The target is a glutaredoxin family protein from Nevskiaceae.

Target sequence: MATADFILLGRPECHLCEDFEAELRAHWPADGALQLRVADVDDRGEWRMRYGARIPVLLDADGEVALEGRFDLQRWQAVCARVQNRGG

Starting antibody Fv, numbered sequentially along each chain: VH: QVQLLESGAVLARPGTSVKISCKASGFSLTNSFIHWVKQRPGQGLEWIGGNYAADGLTMYDPKFQGRVTITADTSTSTVFMELSSLRSEDTAVYYCARDGFIPFHYWGQGTLVTVSS VL: DIQMTQSPSSLSASVGDRVTITCKASQDIGDAFSWYQQKPEKAPKSLIYYTDLLADGVPSRFSGSGSGTDYTLTISSLQPEDFATYYCLQERDFTWTFGGGTKVEIK

Modelled complex:
């Protein structure tokens, strides 16, 4: 059984995507409560249409863009706070 | 809450047209891909086409190209599917569905179209 | 055109059985693959998306697996409420193709 709380969209051999993922994982909450799925933006036509020119893109569980482009720690911390408040 | 509400059942004669509406609430239609899916009585699911209103993108399965028109009115949060030159095999339930984080996560209740002479 | 071959078209099983349903794509579709459940006179419901991710509210007895062209839905212990028709869907690029469906009947 697998679930995801966030999906990180990128492409193979995308340097910006690799840097973003590394930063995201370095600041990922340690408690194991959140699950990340890394995916190729080209895997679905809907993703490629909406996000193909914008990667890396981090989608939240509501399908909204939580972060994109370059990793921003302050924005990530705000996202984590919002998710924790919603999850209670 | 995300909801898709379709227009009511239709009884139509062969050779006429039908236009089905799918009213969206609880999300922005502009930034959503809305699918249309056909299901004949006792049969499987068949993708008809879809629309992404932000870019004016509309796509159709080749089997329906030329007879189906999908449009969106973002001011009323409504997507429409019009099927022309109706035949008896067009008798089916027509669903609208929205992608979310989960593909085809939200479905309308379905619109029954009955084509009879 | 990407074709989806779903099998079996129907099956009968008892409560508690392990049920396996398969779909084969005519070409590599990666993880652009999902499973749906439909009960009579109801709209379909998402079960599994992106090959193996569980949709909201779906019991953990459902699981998905596969890659490339071969995909499997497994129900580990069939329950009375799992009596339904199941459909696979490929979403590779700007194409969408449902499998033909599998009707699961409880003995």
């Amino acid at each position: 059984m697998a679930t995801a709380d966030f999906i990180l969209l990128g492409r193979p051999e995308c340097h910006l995507c690799e840097d973003f993922e590394a930063e995201l994982r370095a600041h990922w909450p340690a408690d194991g409560a959140l699950q990340l799925r890394v995916a190729d933006v080209d895997d679905r036509g809907e993703w490629r249409m909406r996000y193909g020119a914008r990667i890396p893109v981090l989608l939240d569980a509501d399908g909204e863009v939580a972060l994109e482009g370059r990793f921003d720690l302050q924005r990530w911390q705000a996202v984590c706070a919002r998710v924790q408040n919603r999850g209670g | 809450q995300v909801q898709l509400l379709e227009s009511g059942a239709v009884l139509a004669r062969p050779g006429t047209s039908v236009k089905i509406s799918c009213k969206a609430s609880g999300f922005s239609l502009t930034n959503s891909f809305i699918h249309w899916v056909k299901q004949r009585p006792g049969q499987g699911l068949e993708w008809i086409g879809g629309n992404y209103a932000a870019d004016g993108l509309t796509m159709y399965d080749p089997k329906f190209q030329g007879r189906v028109t999908i449009t969106a009115d973002t001011s009323t949060s409504t997507v429409f599917m019009e099927l022309s030159s109706l035949r008896s095999e067009d008798t089916a339930v027509y669903y609208c569905a929205r992608d979310g984080f989960i593909p085809f996560h939200y479905w309308g209740q379905g619109t029954l179209v009955t084509v009879s002479s | 055109d990407i074709q989806m071959t779903q099998s079996p078209s129907s099956l009968s099983a008892s409560v508690g059985d392990r049920v396996t349903i398969t779909c084969k794509a005519s070409q590599d579709i990666g993880d652009a693959f999902s499973w749906y459940q439909q009960k009579p006179e109801k709209a379909p419901k998402s079960l599994i998306y992106y090959t193996d991710l569980l949709a909201d509210g779906v019991p953990s007895r459902f699981s998905g697996s596969g890659s490339g062209t071969d995909y499997t839905l497994t129900i580990s212990s069939l329950q009375p409420e799992d009596f339904a028709t199941y459909y696979c869907l490929q979403e590779r690029d700007f194409t969408w193709t449902f499998g033909g469906g599998t009707k699961v009947e409880i003995k």

All structures and effects described here are computed predictions, not measurements, and real binding may differ.

## Step 1

The first replacement is A to Q at position L:32 (H: and L: mark the binder's heavy and light chains; target residues have no prefix). L:A32 only grazes D43. Predicted binding is sharply reduced, and the starting design remains the parent. No reliable complex emerges, possibly because glutamine needs more room than is available.

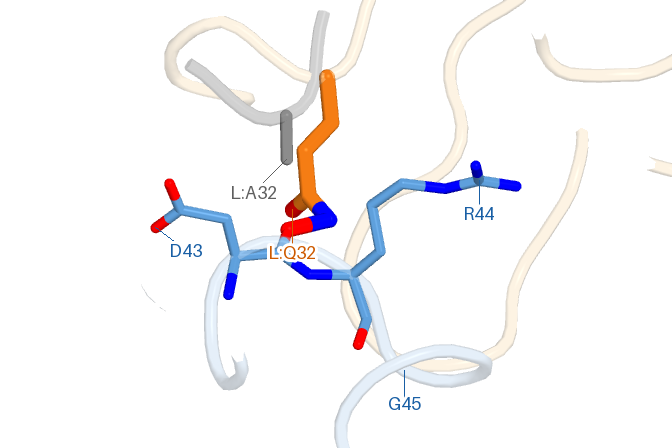
A to Q at position L:32, with the old side chain gray, the new one orange, and target D43, R44 and G45 blue. Each close-up shows one of several predicted models, with close polar atoms joined by dashes; the discussion ignores those that don't recur across predictions.

## Step 2

G to T at position H:100 alters a CDR-H3 residue with no persistent target contact. The calculation favors it, and it is kept. H:T100 rests against D62, suggesting that the added side chain fills unused space.

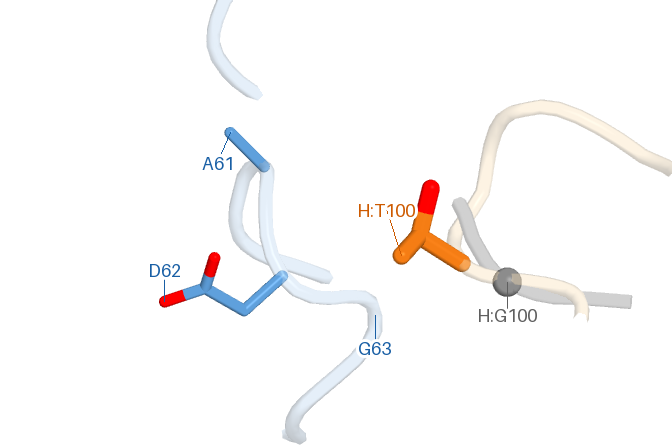
G to T at position H:100, beside A61, D62 and G63.

## Step 3

F to D at position H:33 accompanies R to I at position L:92. H:F33 lies against E46 and M49, while L:R92 forms a salt bridge with D43. The pair is expected to help and joins the parent.

H:D33 and H:D55 both gain salt bridges to R50, whereas L:I92 only brushes D43. Pairing with R50 may outweigh the lost bridge and repulsion from nearby E46, although neither replacement is tested alone.

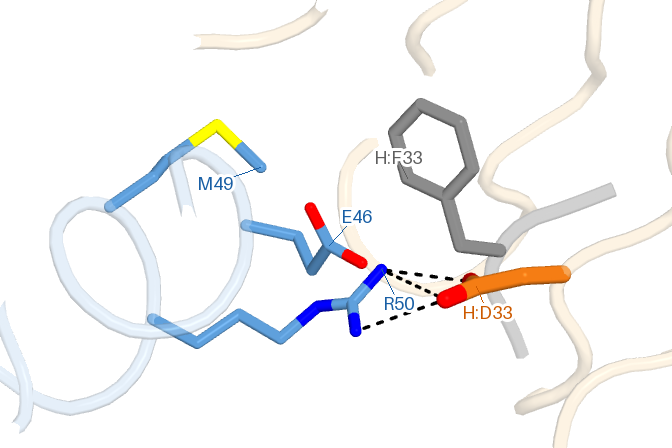
F to D at position H:33, with E46, M49 and R50.

## Step 4

This step combines D to Y at position H:33 with T to L at position H:100. H:D33 pairs with R50; H:T100 touches D62 and hydrogen-bonds to the A61 backbone. The combination is strongly disfavored and dropped.

H:Y33 meets E46, and H:L100 contacts D62 and G63 while its backbone bonds to R44. These gains apparently cannot replace the lost polar interactions.

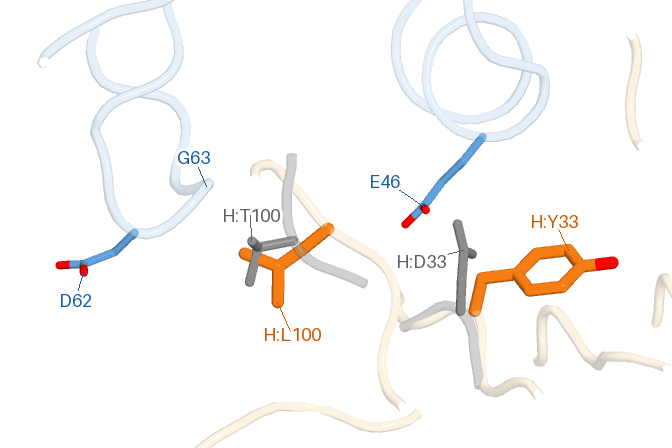
D to Y at position H:33 and T to L at position H:100, near E46, D62 and G63, with the parent overlaid on the new pose.

## Step 5

D to N at positions H:55 and L:93 neutralizes the partners of R50 and R48, respectively. This is expected to hurt considerably, so the parent stands. H:N55 still touches M49 and hydrogen-bonds to R50, while L:N93 skims G45. Because asparagine is close to aspartate in size, the lost salt bridges are the likely cause.

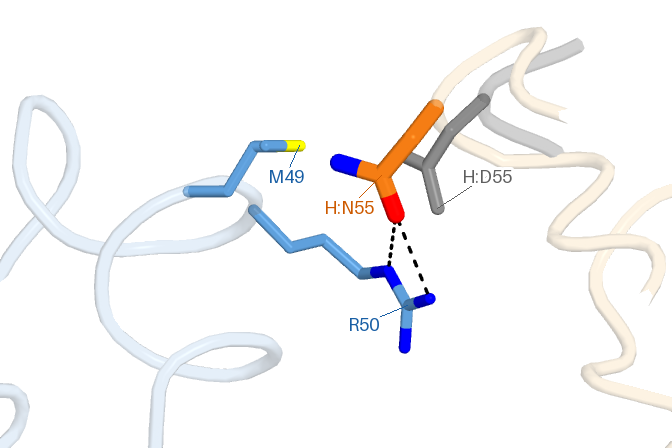
D to N at position H:55, beside M49 and R50.

## Step 6

F to Y at position H:101 is paired with D to A at position L:93. H:F101 covers A4 through I7 and L59 through A61, and L:D93 pairs with R48. Predicted binding falls steeply, and both are discarded. The binder cannot be placed reliably; a hydroxyl in a largely nonpolar patch, the missing charge, or both could be responsible.

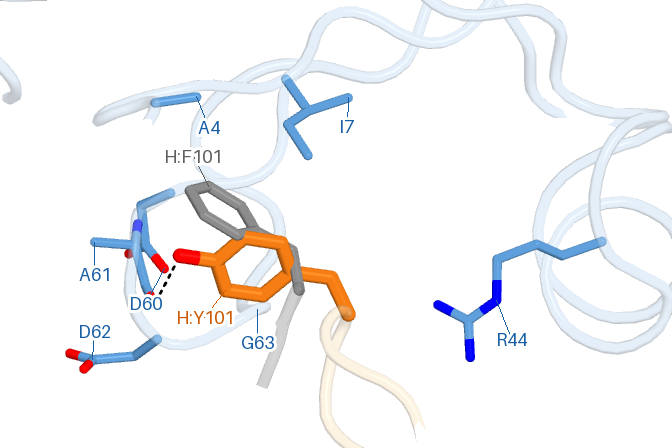
F to Y at position H:101, with target residues including I7, R44 and A61.

## Step 7

The replacements are F to V at position H:101, on that same patch, and E to T at position L:91, which bridges to R44 but lies near the like-charged E46. Predicted binding improves, giving a new parent.

H:V101 retains I7, L59 and A61, and the backbones of H:T100 and H:V101 hydrogen-bond to R44. L:T91 makes only glancing contact with D43 and R44, and H:D99 also loses its R44 bridge. A better-seated loop or reduced repulsion may compensate, but the contributions cannot be separated.

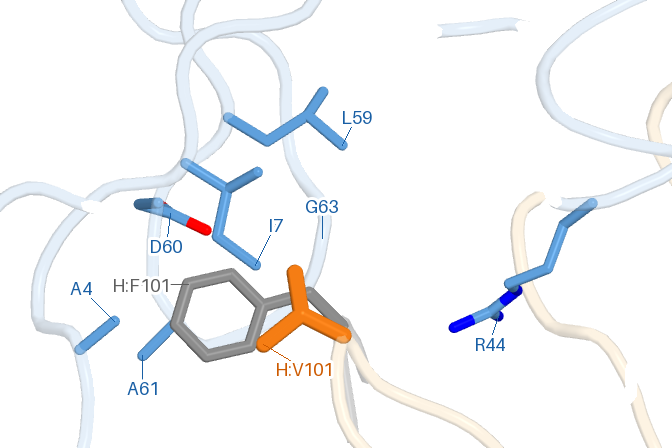
F to V at position H:101, with target residues including I7, R44, L59 and A61.

## Step 8

T to S at position H:100 removes a methyl group from a residue that touches D62 and bonds through its backbone to R44. The calculation disfavors this, and threonine stays. Serine keeps the D62 contact but not the hydrogen bond, so threonine's branching may help shape the loop.

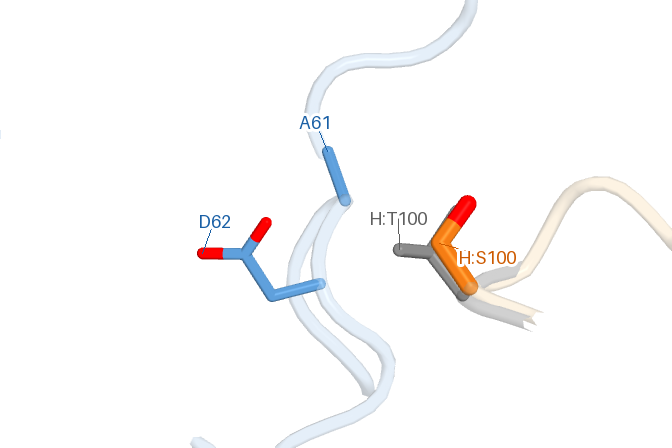
T to S at position H:100, beside A61 and D62.

## Step 9

Y to N at position L:49 comes with L to T at position L:53. Framework residue L:Y49 hydrogen-bonds to T3 and the A4 backbone, while L:L53 lies against M1 and R37. Predicted binding is greatly reduced, and neither is retained.

L:N49 has no lasting contact, and L:T53 hydrogen-bonds to R37. The smaller polar side chains probably cover the target's N-terminal segment less well.

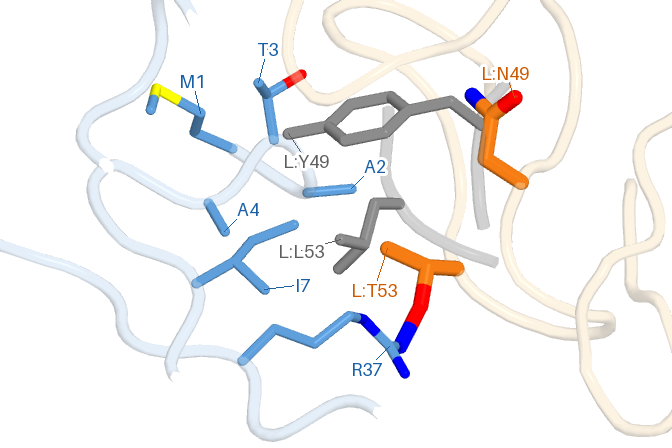
Y to N at position L:49 and L to T at position L:53, with M1 through A4, I7 and R37.

## Step 10

Here P to E at position H:103 is combined with F to L at position L:94. The proline grazes R44, and the phenylalanine rests on helix residues G45, E46 and M49. The calculation strongly disfavors the pair, leaving the parent unchanged. No dependable pose is found, so lost loop rigidity and lost aromatic packing are only possible explanations.

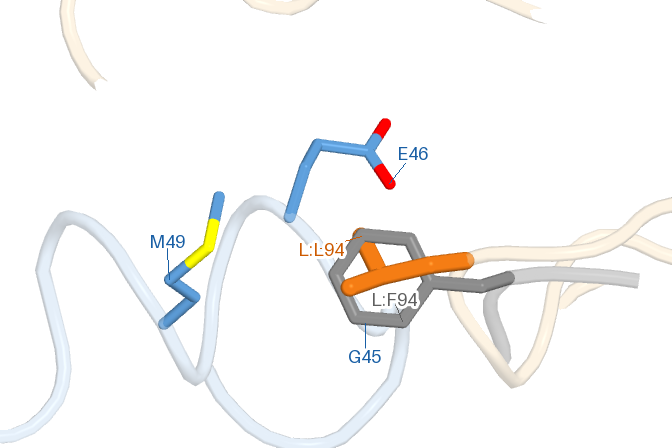
F to L at position L:94, with G45, E46 and M49.

## Step 11

Y to D at position H:52 changes a CDR-H2 residue lying against E46. It is expected to hurt badly and is set aside. The modelled complex is uncertain, but exchanging an aromatic ring for a negative charge beside E46 plausibly trades packing for repulsion.

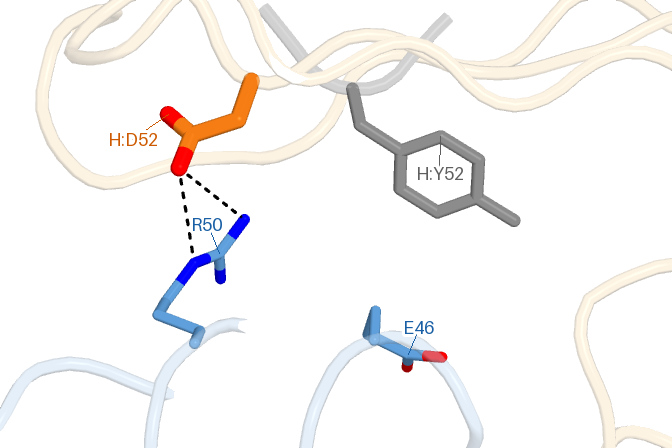
Y to D at position H:52, near E46 and R50.

## Step 12

L to V at position L:53 shortens the side chain touching M1 and R37. Predicted binding drops markedly, so leucine remains. Valine still reaches T3 and R37. Leucine's length may matter, but the contacts do not explain so large an effect.

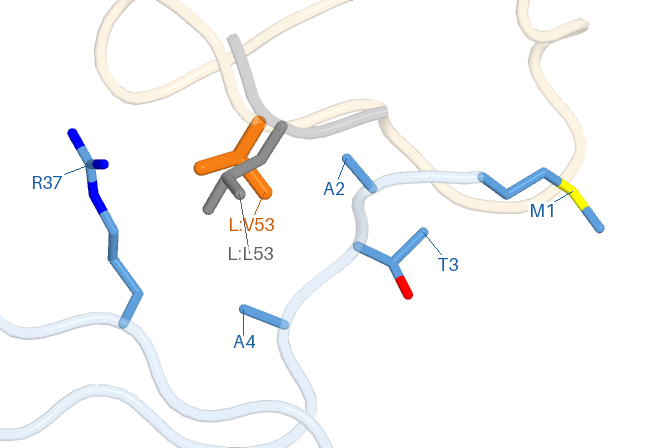
L to V at position L:53, with M1 through A4 and R37.

## Step 13

N to D at position H:31 is made alongside T to L at position L:91. H:N31 has no stable target contact, and L:T91 lightly touches D43 and R44. The pair is heavily disfavored and is not kept. Without a trustworthy pose the cause is unclear, though leucine may fit poorly among these charged residues.

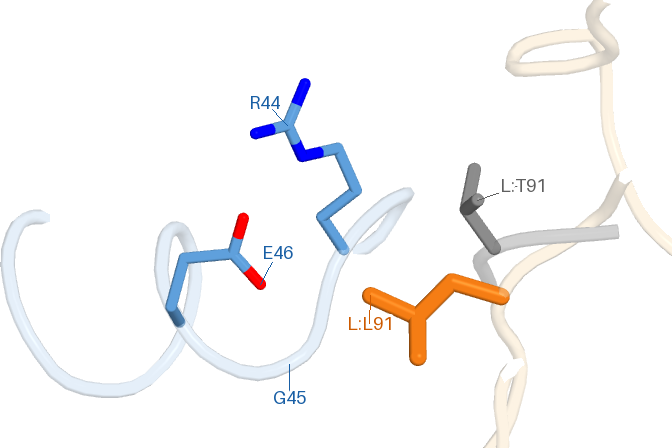
T to L at position L:91, near R44, G45 and E46, with the variant overlaid on the parent's pose.

## Step 14

This step makes V to I at position H:101 and D to Q at position L:93. The valine contacts I7, L59 and A61, and the aspartate pairs with R48. A large loss of binding is predicted, and the parent is retained.

H:I101 keeps valine's contacts and adds A4 and a backbone hydrogen bond with A61, while L:Q93 scarcely reaches R48. The lost salt bridge is a plausible cause, although isoleucine may also contribute.

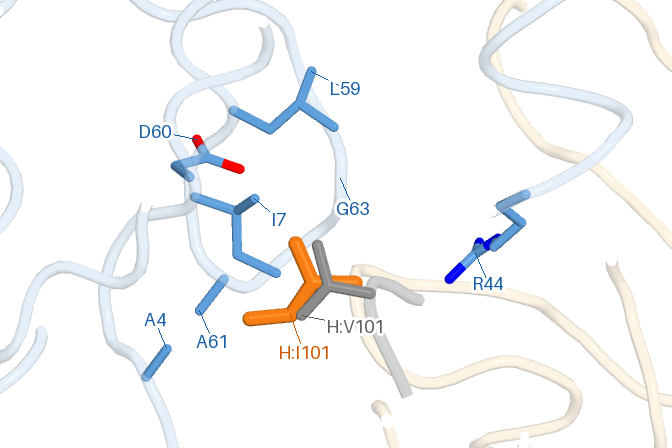
V to I at position H:101, with target residues including A4, I7, L59 and A61.

## Step 15

D to E at position H:99 accompanies T to D at position L:91. H:D99 sits near E46, and L:T91 brushes D43 and R44. Together they are expected to help, and both are carried forward.

Each new carboxylate forms a salt bridge with R44, which loses its hydrogen bonds to the CDR-H3 backbone. H:Y52 also gains a hydrogen bond to E46. Engaging R44 from both chains probably outweighs the losses.

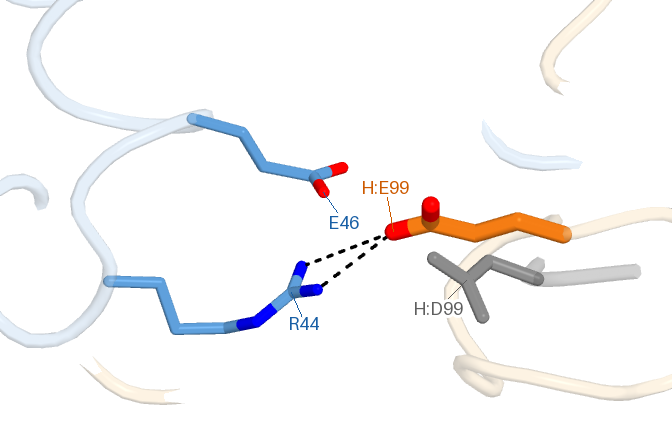
D to E at position H:99, beside R44 and E46.

## Step 16

Y to D at position H:52 is combined with E to D at position H:99. H:Y52 touches and hydrogen-bonds to E46, while H:E99 bridges to R44. Predicted binding is much reduced, and neither is adopted.

H:D99 preserves the bridge, but H:D52 only skims M49 and R50, and H:D55 loses its bridge to R50. Given step 11, removing the tyrosine is the likelier cause.

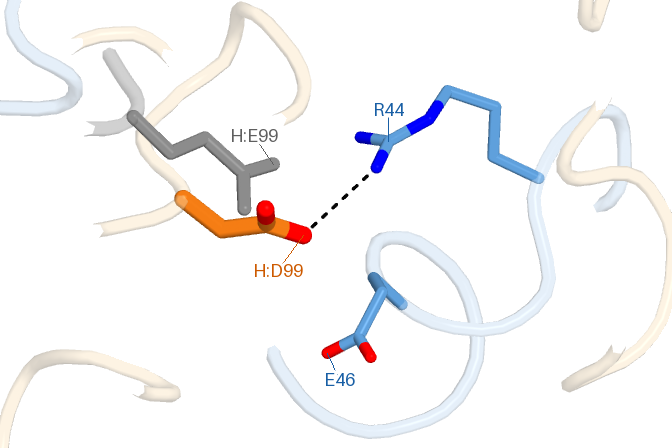
E to D at position H:99, beside R44 and E46.

## The resulting design

The step 15 design is the best overall, with predicted binding far better than at the start and a confidently modelled interface. It carries H:D33, H:E99, H:T100, H:V101, L:D91 and L:I92.

Final sequence: VH: QVQLLESGAVLARPGTSVKISCKASGFSLTNSDIHWVKQRPGQGLEWIGGNYAADGLTMYDPKFQGRVTITADTSTSTVFMELSSLRSEDTAVYYCARETVIPFHYWGQGTLVTVSS VL: DIQMTQSPSSLSASVGDRVTITCKASQDIGDAFSWYQQKPEKAPKSLIYYTDLLADGVPSRFSGSGSGTDYTLTISSLQPEDFATYYCLQDIDFTWTFGGGTKVEIK

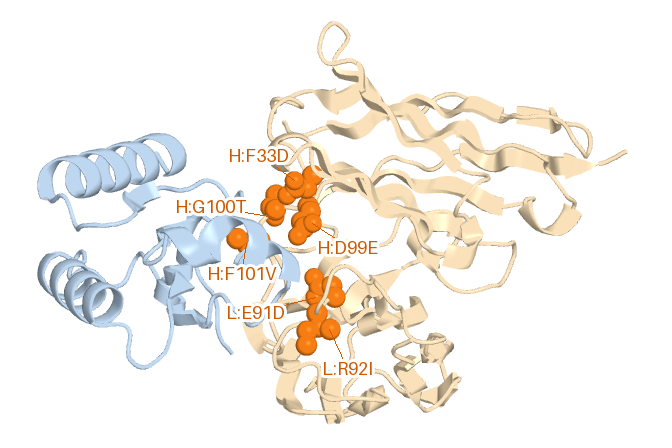
The final complex, with the target pale blue, the binder pale orange, and side chains that differ from the start as orange spheres.

The predictions favor acidic side chains facing the target's arginines: H:D33 and H:D55 at R50, and H:E99 and L:D91 at R44. L:D52, never varied, similarly meets R37. Around these charges, they favor aromatic H:Y52 and L:F94 against the helix bearing E46, threonine at H:100 beside D62, a compact nonpolar H:V101 on I7, L59 and A61, and leucine at L:53 against the N-terminal segment. Several of these preferences rest only on paired replacements.

The calculations argue against aspartate at H:52, glutamine at L:32, and smaller side chains at L:53 or H:100. Every pair that removes L:D93 is also disfavored, so that aspartate is best retained, although its R48 salt bridge is not seen in the final model.